Editing a minibinder against an elongation factor Tu-like protein

A loop phenylalanine, tucked against the binder's third helix at the outset, is the most distinctive residue of this site. The target is an elongation factor Tu-like protein from Propionibacteriales, possibly a single domain of it. All structures and outcomes here are computed predictions, and none has been measured.

Target: MTSMGKFIFEIRDAFDPLDGYEGDVTLAGVRVDYDGDSLAVGDTLLVPVSGGRTVRSTVAQFPLTSFTDRDLRAISVVGVTAADVLIGSRAERATD

Starting binder: SIKKLIKKIADYFYILYRIMGVGKKKAEKLMKEVEEAVEKIAKKYGLSEKLLLKVAELAYNEVVKDKSKIGMSKKGFEKLLDEIAKKVLSQ

In silico complex, binder last:
């Protein structure tokens, strides 16, 4: 219903969040395409996992909020674990 | 607080090292060395949080653009921070 912009993120690594950080996993990588509003806490991020499936996760935190190379990002999400994430895959914001 | 900022800076370098392919155990060791080096330089020059963040950001960017700096010794990283701090303070 809400018109949300495109956000596509290439996952370079996935690991358990550092002590004091939120989420089930920290996704570290590169923003590769975007339009409109920035990804925000509470947004749904579609994460590819093993078996050809995509899991709906919820953005919990942005651990890397300054020091940006413009496209380097760290996104902590709830709903998927590091072991299941396909490194090199592309996660994207759900627009439903 | 400056202690919270120093930890946050170290966490940023951990994430960077992991993005660049450094394994968990080595990235944790390097993160600790970054934390110690940043604290030392902050004390040496009496850096405010704002100036420390700027120094750390410039050092971070040096590592991003030059992968040979991944895994430099603690003393080497201190030297990098020291050079950057001097430059920032001379402006």
């Amino acid at each position: 219903m809400t018109s949300m912009g495109k956000f596509i993120f290439e996952i370079r690594d996935a690991f358990d969040p550092l002590d004091g950080y939120e989420g089930d996993v920290t996704l570290a990588g590169v923003r590769v395409d975007y339009d409109g509003d920035s990804l925000a806490v509470g947004d749904t991020l579609l994460v590819p996992v093993s078996g050809g499936r995509t899991v709906r996760s919820t953005v919990a935190q942005f651990p890397l909020t300054s020091f940006t190379d413009r496209d380097l990002r760290a996104i902590s999400v709830v709903g998927v674990t590091a072991a299941d994430v396909l490194i090199g895959s592309r996660a994207e914001r759900a627009t439903d | 607080s400056i202690k919270k900022l120093i930890k946050k800076i170290a966490d940023y370098f951990y994430i960077l090292y992991r993005i660049m392919g450094v394994g968990k155990k080595k990235a944790e060791k390097l993160m600790k060395e970054v934390e110690e080096a940043v604290e030392k330089i902050a004390k040496k020059y009496g850096l405010s949080e704002k100036l420390l963040l700027k120094v750390a950001e410039l050092a971070y960017n040096e590592v991003v653009k030059d992968k040979s700096k991944i895994g430099m010794s603690k003393k080497g990283f201190e030297k990098l921070l020291d050079e950057i701090a001097k430059k920032v303070l001379s402006q």

That residue is target Phe67. Binder helix 1 lies across target strands bearing Asp13, Phe15, Ala28 and Ala74, and reaches the loops around Tyr21 and Leu64. Each variant is made from the incumbent, the best design so far, and compared with it.

1. The binder with K8L+I15E is predicted to be a far weaker hit than the starting design. No reliable bound arrangement emerges. In helix 1, Lys8 only grazes the target, whereas Ile15 rests on target Leu64 and Ala74. Placing a carboxylate on that nonpolar patch is the likelier cost.

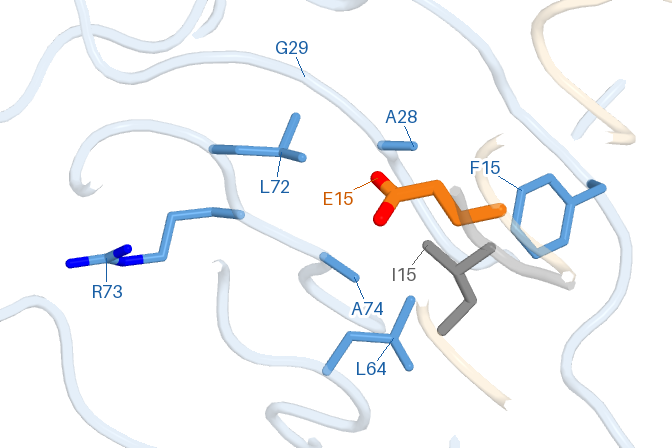
I15E near target Leu64 and Ala74, with the old side chain gray, the new one orange and target residues blue. Each close-up shows one of several predicted models, with close polar atoms joined by dashes; a bond that most other predictions lack is treated as absent in the text.

2. With K7R+Y12S, binding is expected to decrease. Arg7 keeps the hydrogen bond from Lys7 to the backbone of target Asp19. Tyr12 contacts target Leu64, Ser66 and Phe67 and hydrogen-bonds to Thr65 and Ser66, but serine retains only Leu64, probably being too short for the polar partners.

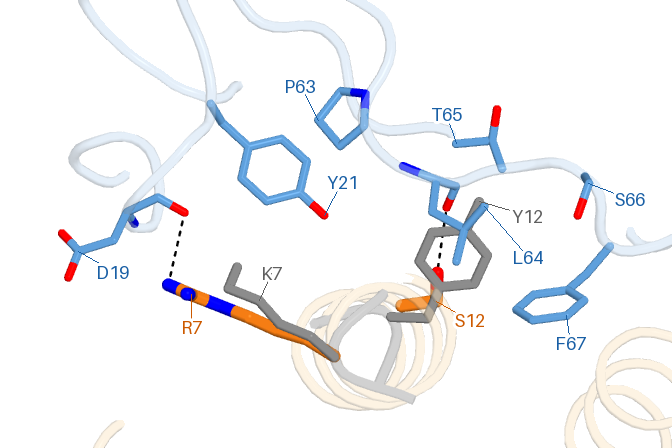
Y12S and K7R with target Asp19, Leu64, Thr65, Ser66 and Phe67.

3. Owing to K8M+Y14R, the modelled complex weakens greatly. Its geometry becomes uncertain. Lys8 has little contact to lose, while the ring of Tyr14 in helix 1 covers target Phe15 and Leu18, a greasy surface that plausibly suits arginine poorly.

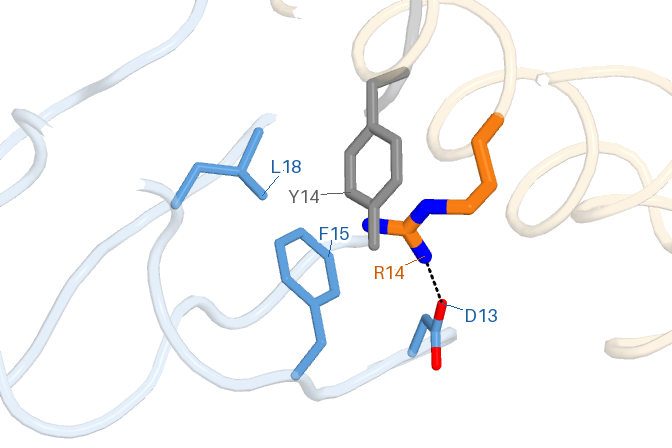
Y14R beside target Asp13, Phe15 and Leu18.

4. For D11E+E57D, predicted binding deteriorates sharply. The binder has no dependable placement. In the incumbent, Asp11 of helix 1 sits against target Leu18 and hydrogen-bonds to Tyr21, while binder Glu57 of helix 3 leans on target Phe67. Both edits conserve charge, which suggests that reach matters at one position or both.

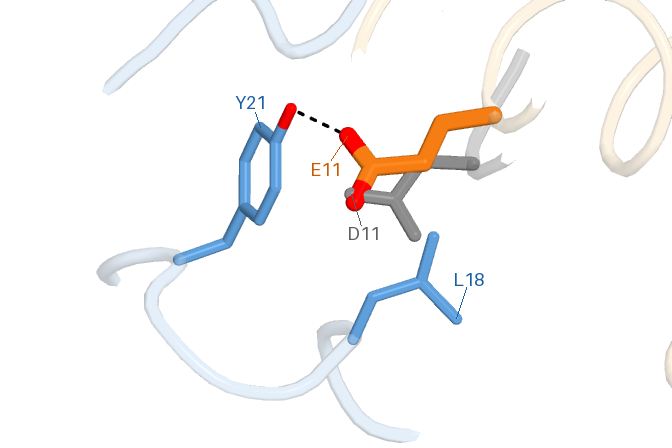
D11E beside target Leu18 and Tyr21.

5. The binder with Y12N+R18K is a stronger predicted hit and becomes the incumbent. Asn12 gives up target Ser66 and Phe67 but keeps Leu64 and the hydrogen bonds to the side chain and backbone of Thr65. Lys18, in helix 1, preserves the salt bridge to target Asp13 and contact with Phe15. Binder Lys8 now meets target Thr65, and binder Ile15 meets target Pro63, so the compact amide may let the helix settle closer, although neither edit is tested alone.

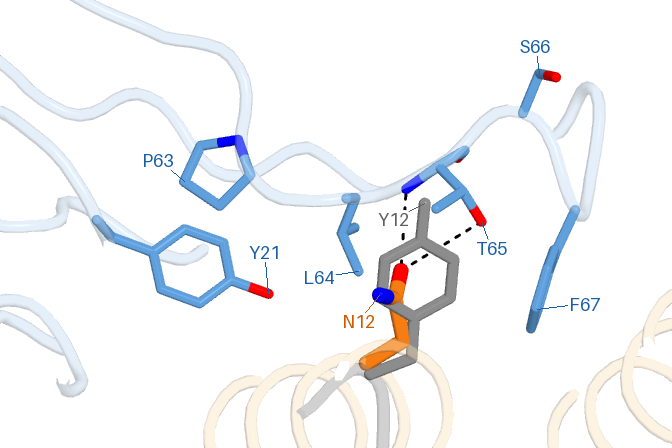
Y12N with target Leu64, Thr65, Ser66 and Phe67.

6. With K8E+V64Y, binding is expected to fall steeply. Glu8 loses target Thr65, while Tyr64 in helix 3 touches target Arg70 and Leu72 just as valine does. Binder Asn12 also loses a hydrogen bond to target Thr65, and binder Ile15 leaves target Pro63. The charge reversal or the added bulk may be displacing helix 1.

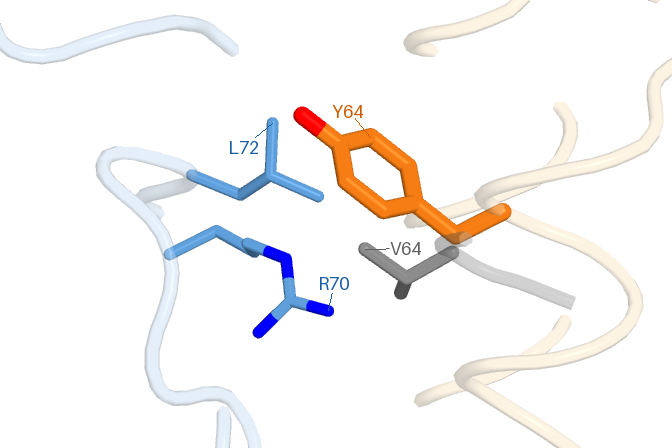
V64Y beside target Arg70 and Leu72.

7. Owing to Y14Q+V64F, the predicted complex weakens severely. No trustworthy pose remains. Glutamine removes the ring covering target Phe15 and Leu18, and phenylalanine adds bulk beside target Arg70 and Leu72. Either could be responsible.

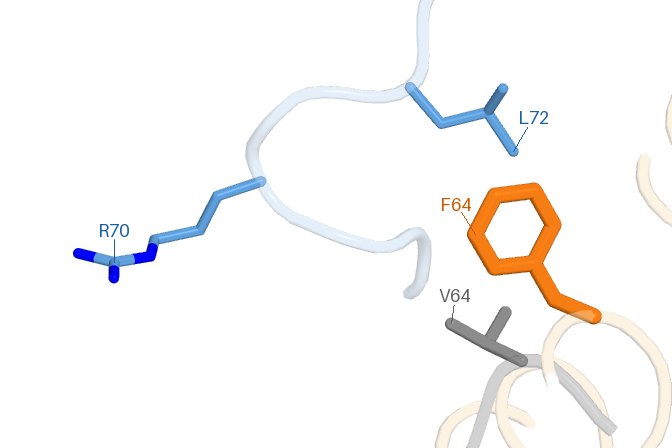
V64F near target Arg70 and Leu72.

8. For L16Y+E57D, binding probably improves, and both edits enter the incumbent. Leu16 in helix 1 hardly reaches target Leu72, whereas the larger tyrosine packs against it. Asp57 withdraws from target Phe67, as does binder Leu53. The new nonpolar contact may outweigh those losses. Asp57 is evidently tolerable here, casting suspicion on D11E in variant 4.

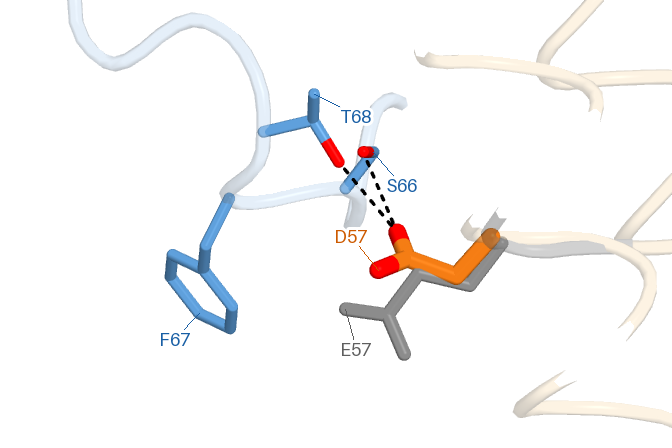
E57D near target Ser66, Phe67 and Thr68.

9. The binder with Y14H+I15R is a much weaker predicted hit. It cannot be placed with confidence. Histidine offers target Phe15 and Leu18 a smaller, more polar ring, and arginine brings a long, charged chain to the spot that isoleucine fills among target Pro63, Leu64 and Ala74. Both changes plausibly erode the hydrophobic centre.

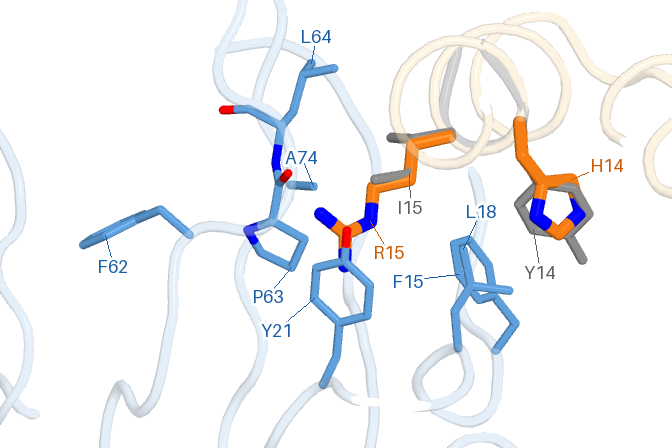
I15R and Y14H laid onto the earlier design's pose, with target Phe15, Leu18, Pro63, Leu64 and Ala74.

10. With Y17F+D57E, binding is expected to decrease. Neither ring at position 17 in helix 1 makes lasting contact with the target. Glu57 and binder Leu53 both regain target Phe67, so the contacts leave the decline unexplained.

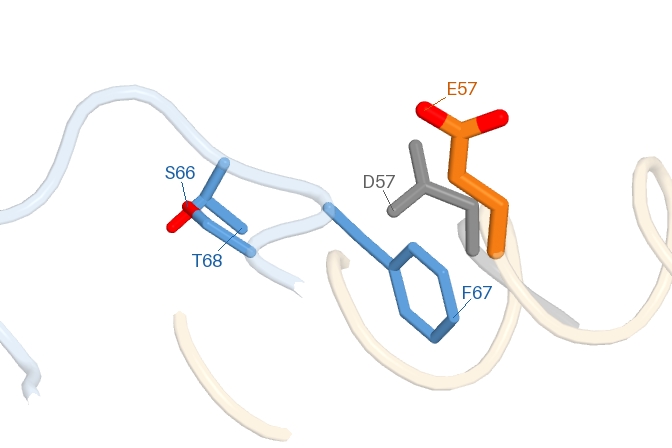
D57E near target Ser66, Phe67 and Thr68.

11. Owing to K8Q+D11Y, the modelled complex weakens markedly. Gln8 remains peripheral. Tyr11 spreads over target Phe15, Leu18, Tyr21 and Pro63 but lacks the aspartate's hydrogen bond to Tyr21. Binder Met31 gains target Leu18, while binder Lys7 loses its bond to target Asp19. Extra packing apparently cannot replace these polar anchors.

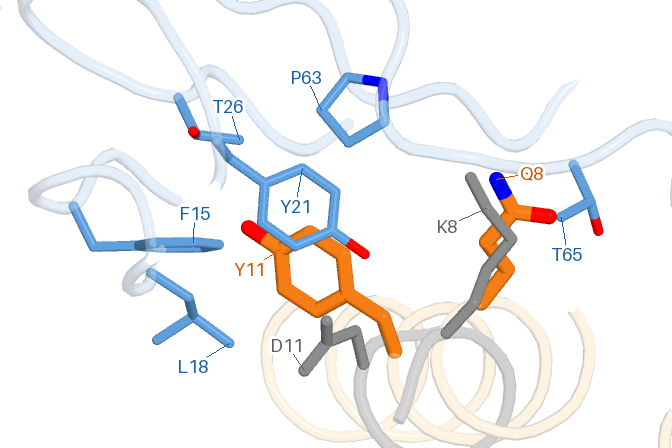
D11Y and K8Q with target Phe15, Leu18, Tyr21, Pro63 and Thr65.

12. For K7T+N12A+Y60F+V64F, predicted binding deteriorates heavily. Thr7 falls short of target Asp19, and Ala12 touches target Phe67 but cannot replace the amide's bonds to Thr65. In helix 3, position 60 moves from target Ser66 to Phe67 and Thr68, and Phe64 loses target Leu72. Binder Tyr16 and Leu53 gain packing, but the missing hydrogen bonds probably matter more.

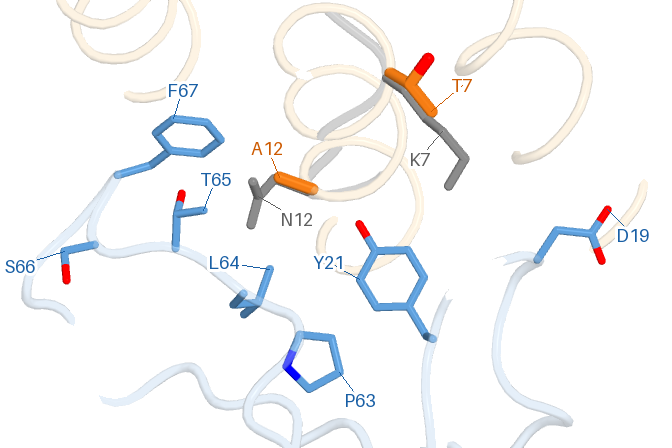
N12A and K7T with target Asp19, Leu64, Thr65 and Phe67.

13. The binder with I15L+Y16F+D57F+Y60F is predicted to be a far weaker hit. Leu15 keeps the isoleucine's partners and adds target Phe15, and Phe16 stays on target Leu72. Phe57 and Phe60 both settle on target Phe67, the latter leaving Ser66. The contacts do not account for so large a drop, but added hydrophobic contact is evidently no guarantee.

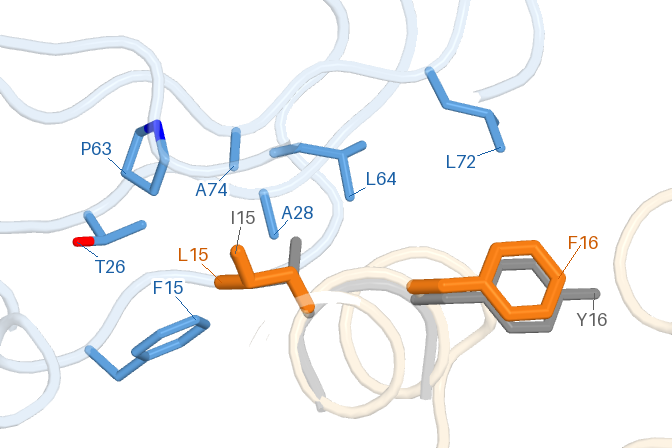
I15L and Y16F with target Phe15, Pro63, Leu64, Leu72 and Ala74.

14. With K8Q+K65H, binding is expected to stay about level. Gln8 forms a hydrogen bond to target Thr65, which lysine only brushes. His65 in helix 3 skims target Arg70, where lysine has no stable contact. The new bond brings no clear gain, and neither edit is carried forward.

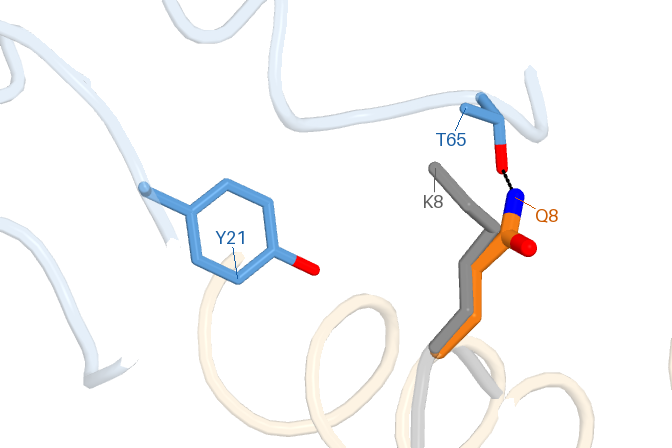
K8Q beside target Tyr21 and Thr65.

15. Owing to K8Q+D57E, the predicted complex weakens. Gln8 now rests on target Thr65 without a hydrogen bond, and Glu57 loses even the aspartate's faint contact with target Ser66 and Phe67. What these flexible side chains reach seems to depend on their neighbours.

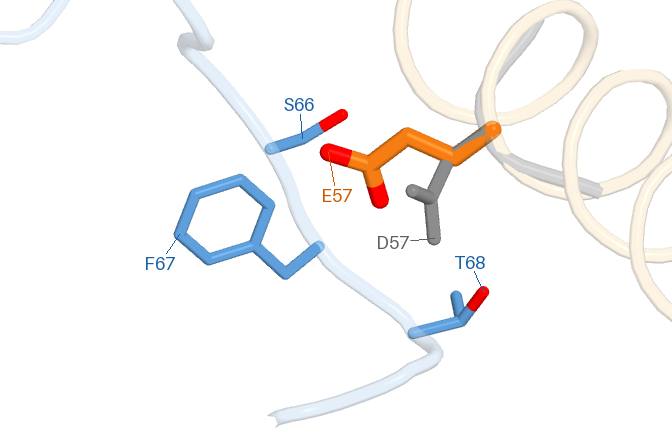
D57E with target Ser66, Phe67 and Thr68.

16. For Y16W+Y60H, binding probably deteriorates. Trp16 only grazes target Leu72 and Phe67, giving up the tyrosine's firm contact with Leu72, perhaps because the indole fits less well. His60 shifts from target Ser66 to Phe67.

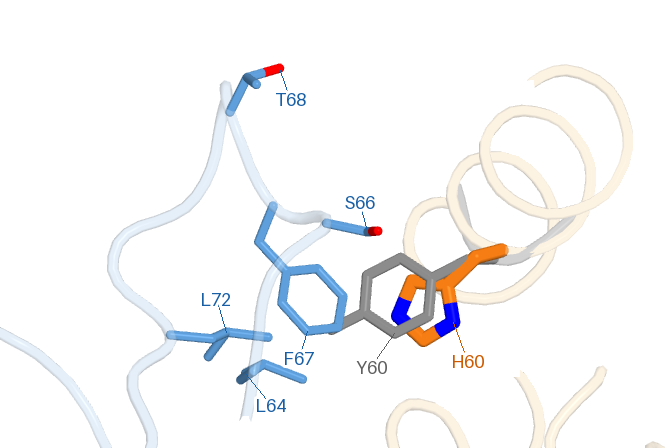
Y60H near target Ser66, Phe67 and Thr68.

17. The binder with K8A+I15T+K18M+N61Y is a far weaker predicted hit. No credible docking results. Threonine puts a hydroxyl on the nonpolar patch at target Leu64, and methionine cannot form the salt bridge to target Asp13. Both are plausible causes, though Ala8 and the enlargement of Asn61, which touches target Thr68 from helix 3, may contribute.

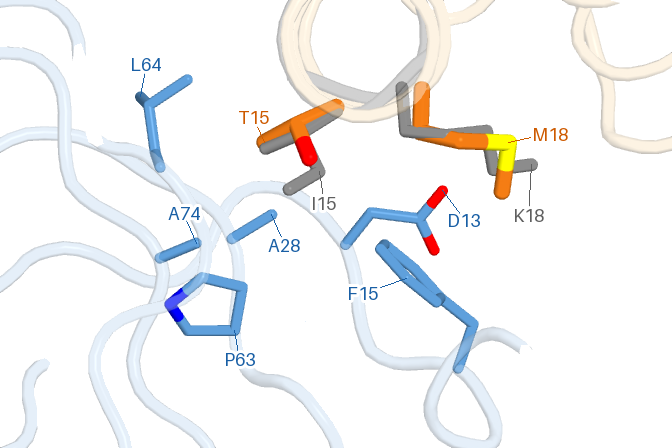
I15T and K18M laid onto the earlier design's pose, with target Asp13, Phe15, Pro63, Leu64 and Ala74.

18. With K8Q+D57E+Y60F+K65H, binding is expected to increase, and this variant becomes the incumbent. Gln8 hydrogen-bonds to target Thr65, and Glu57 reaches target Ser66 with both packing and a hydrogen bond. Phe60 stays on that serine, while His65 has no persistent partner. Removing the hydroxyl at position 60 may help Glu57 approach. Each edit has appeared in variants that fail to improve, so the gain seems to belong to the combination.

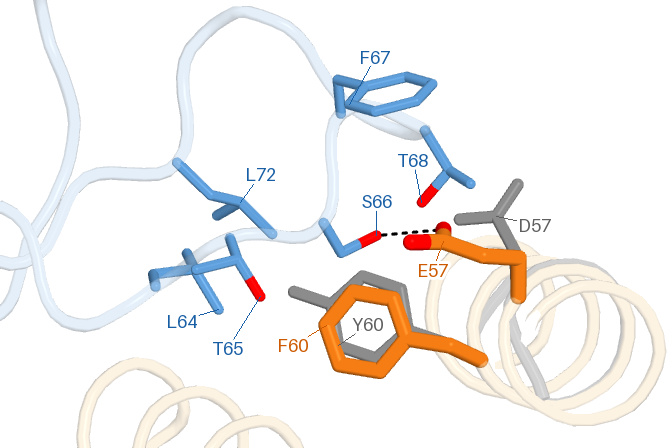
Y60F and D57E with target Thr65, Ser66 and Phe67.

19. Owing to D11E+Y16W+F60Y+V64D, the modelled complex weakens drastically. The pose is again unresolved. Glu11 lengthens the partner of target Tyr21, Tyr60 restores a hydroxyl near target Ser66, and Trp16 and Asp64 bring bulk and charge to target Leu72. Their effects cannot be separated, though D11E and Y16W both accompany earlier declines.

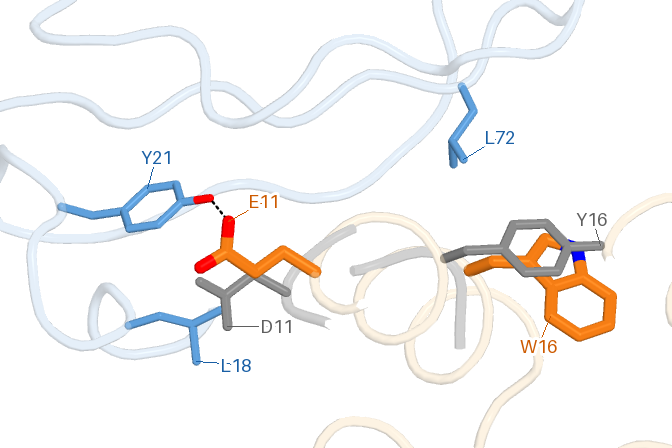
D11E and Y16W with target Leu18, Tyr21 and Leu72.

Variant 18 is the best design overall, with a confidently modelled interface and far better predicted binding than the start. It carries K8Q+Y12N+L16Y+R18K+Y60F+K65H, with position 57 back at glutamate.

Final binder: SIKKLIKQIADNFYIYYKIMGVGKKKAEKLMKEVEEAVEKIAKKYGLSEKLLLKVAELAFNEVVHDKSKIGMSKKGFEKLLDEIAKKVLSQ

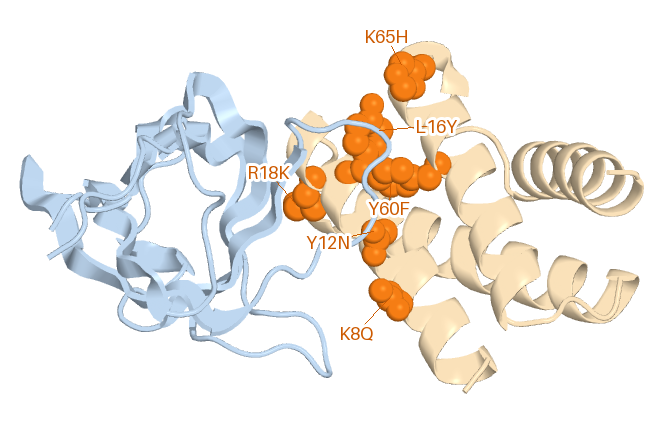
The whole final complex, with the target pale blue, the binder pale orange and side chains that differ from the start as orange spheres.

The predictions favor a hydrophobic centre on helix 1, with binder Tyr14 over target Phe15 and Leu18, and binder Ile15 among target Pro63, Leu64 and Ala74. Binder Tyr16, Val64 and the unedited Ile19 surround target Leu72.

Around that centre they favor polar side chains of the right length: Lys7 for the backbone of target Asp19, Asp11 for target Tyr21, a positive Lys18 for target Asp13, and amides at 8 and 12 for target Thr65. Glu57 and Phe60 suit target Ser66 in this combination, and prominent as target Phe67 is, the best design does without packing on it.

Although edits are never tested singly, the predictions argue against polar or charged replacements at binder positions 14 and 15, larger residues at 11, very small ones at 12, tryptophan at 16, rings or charge at 64, and trading hydrogen bonds for additional packing.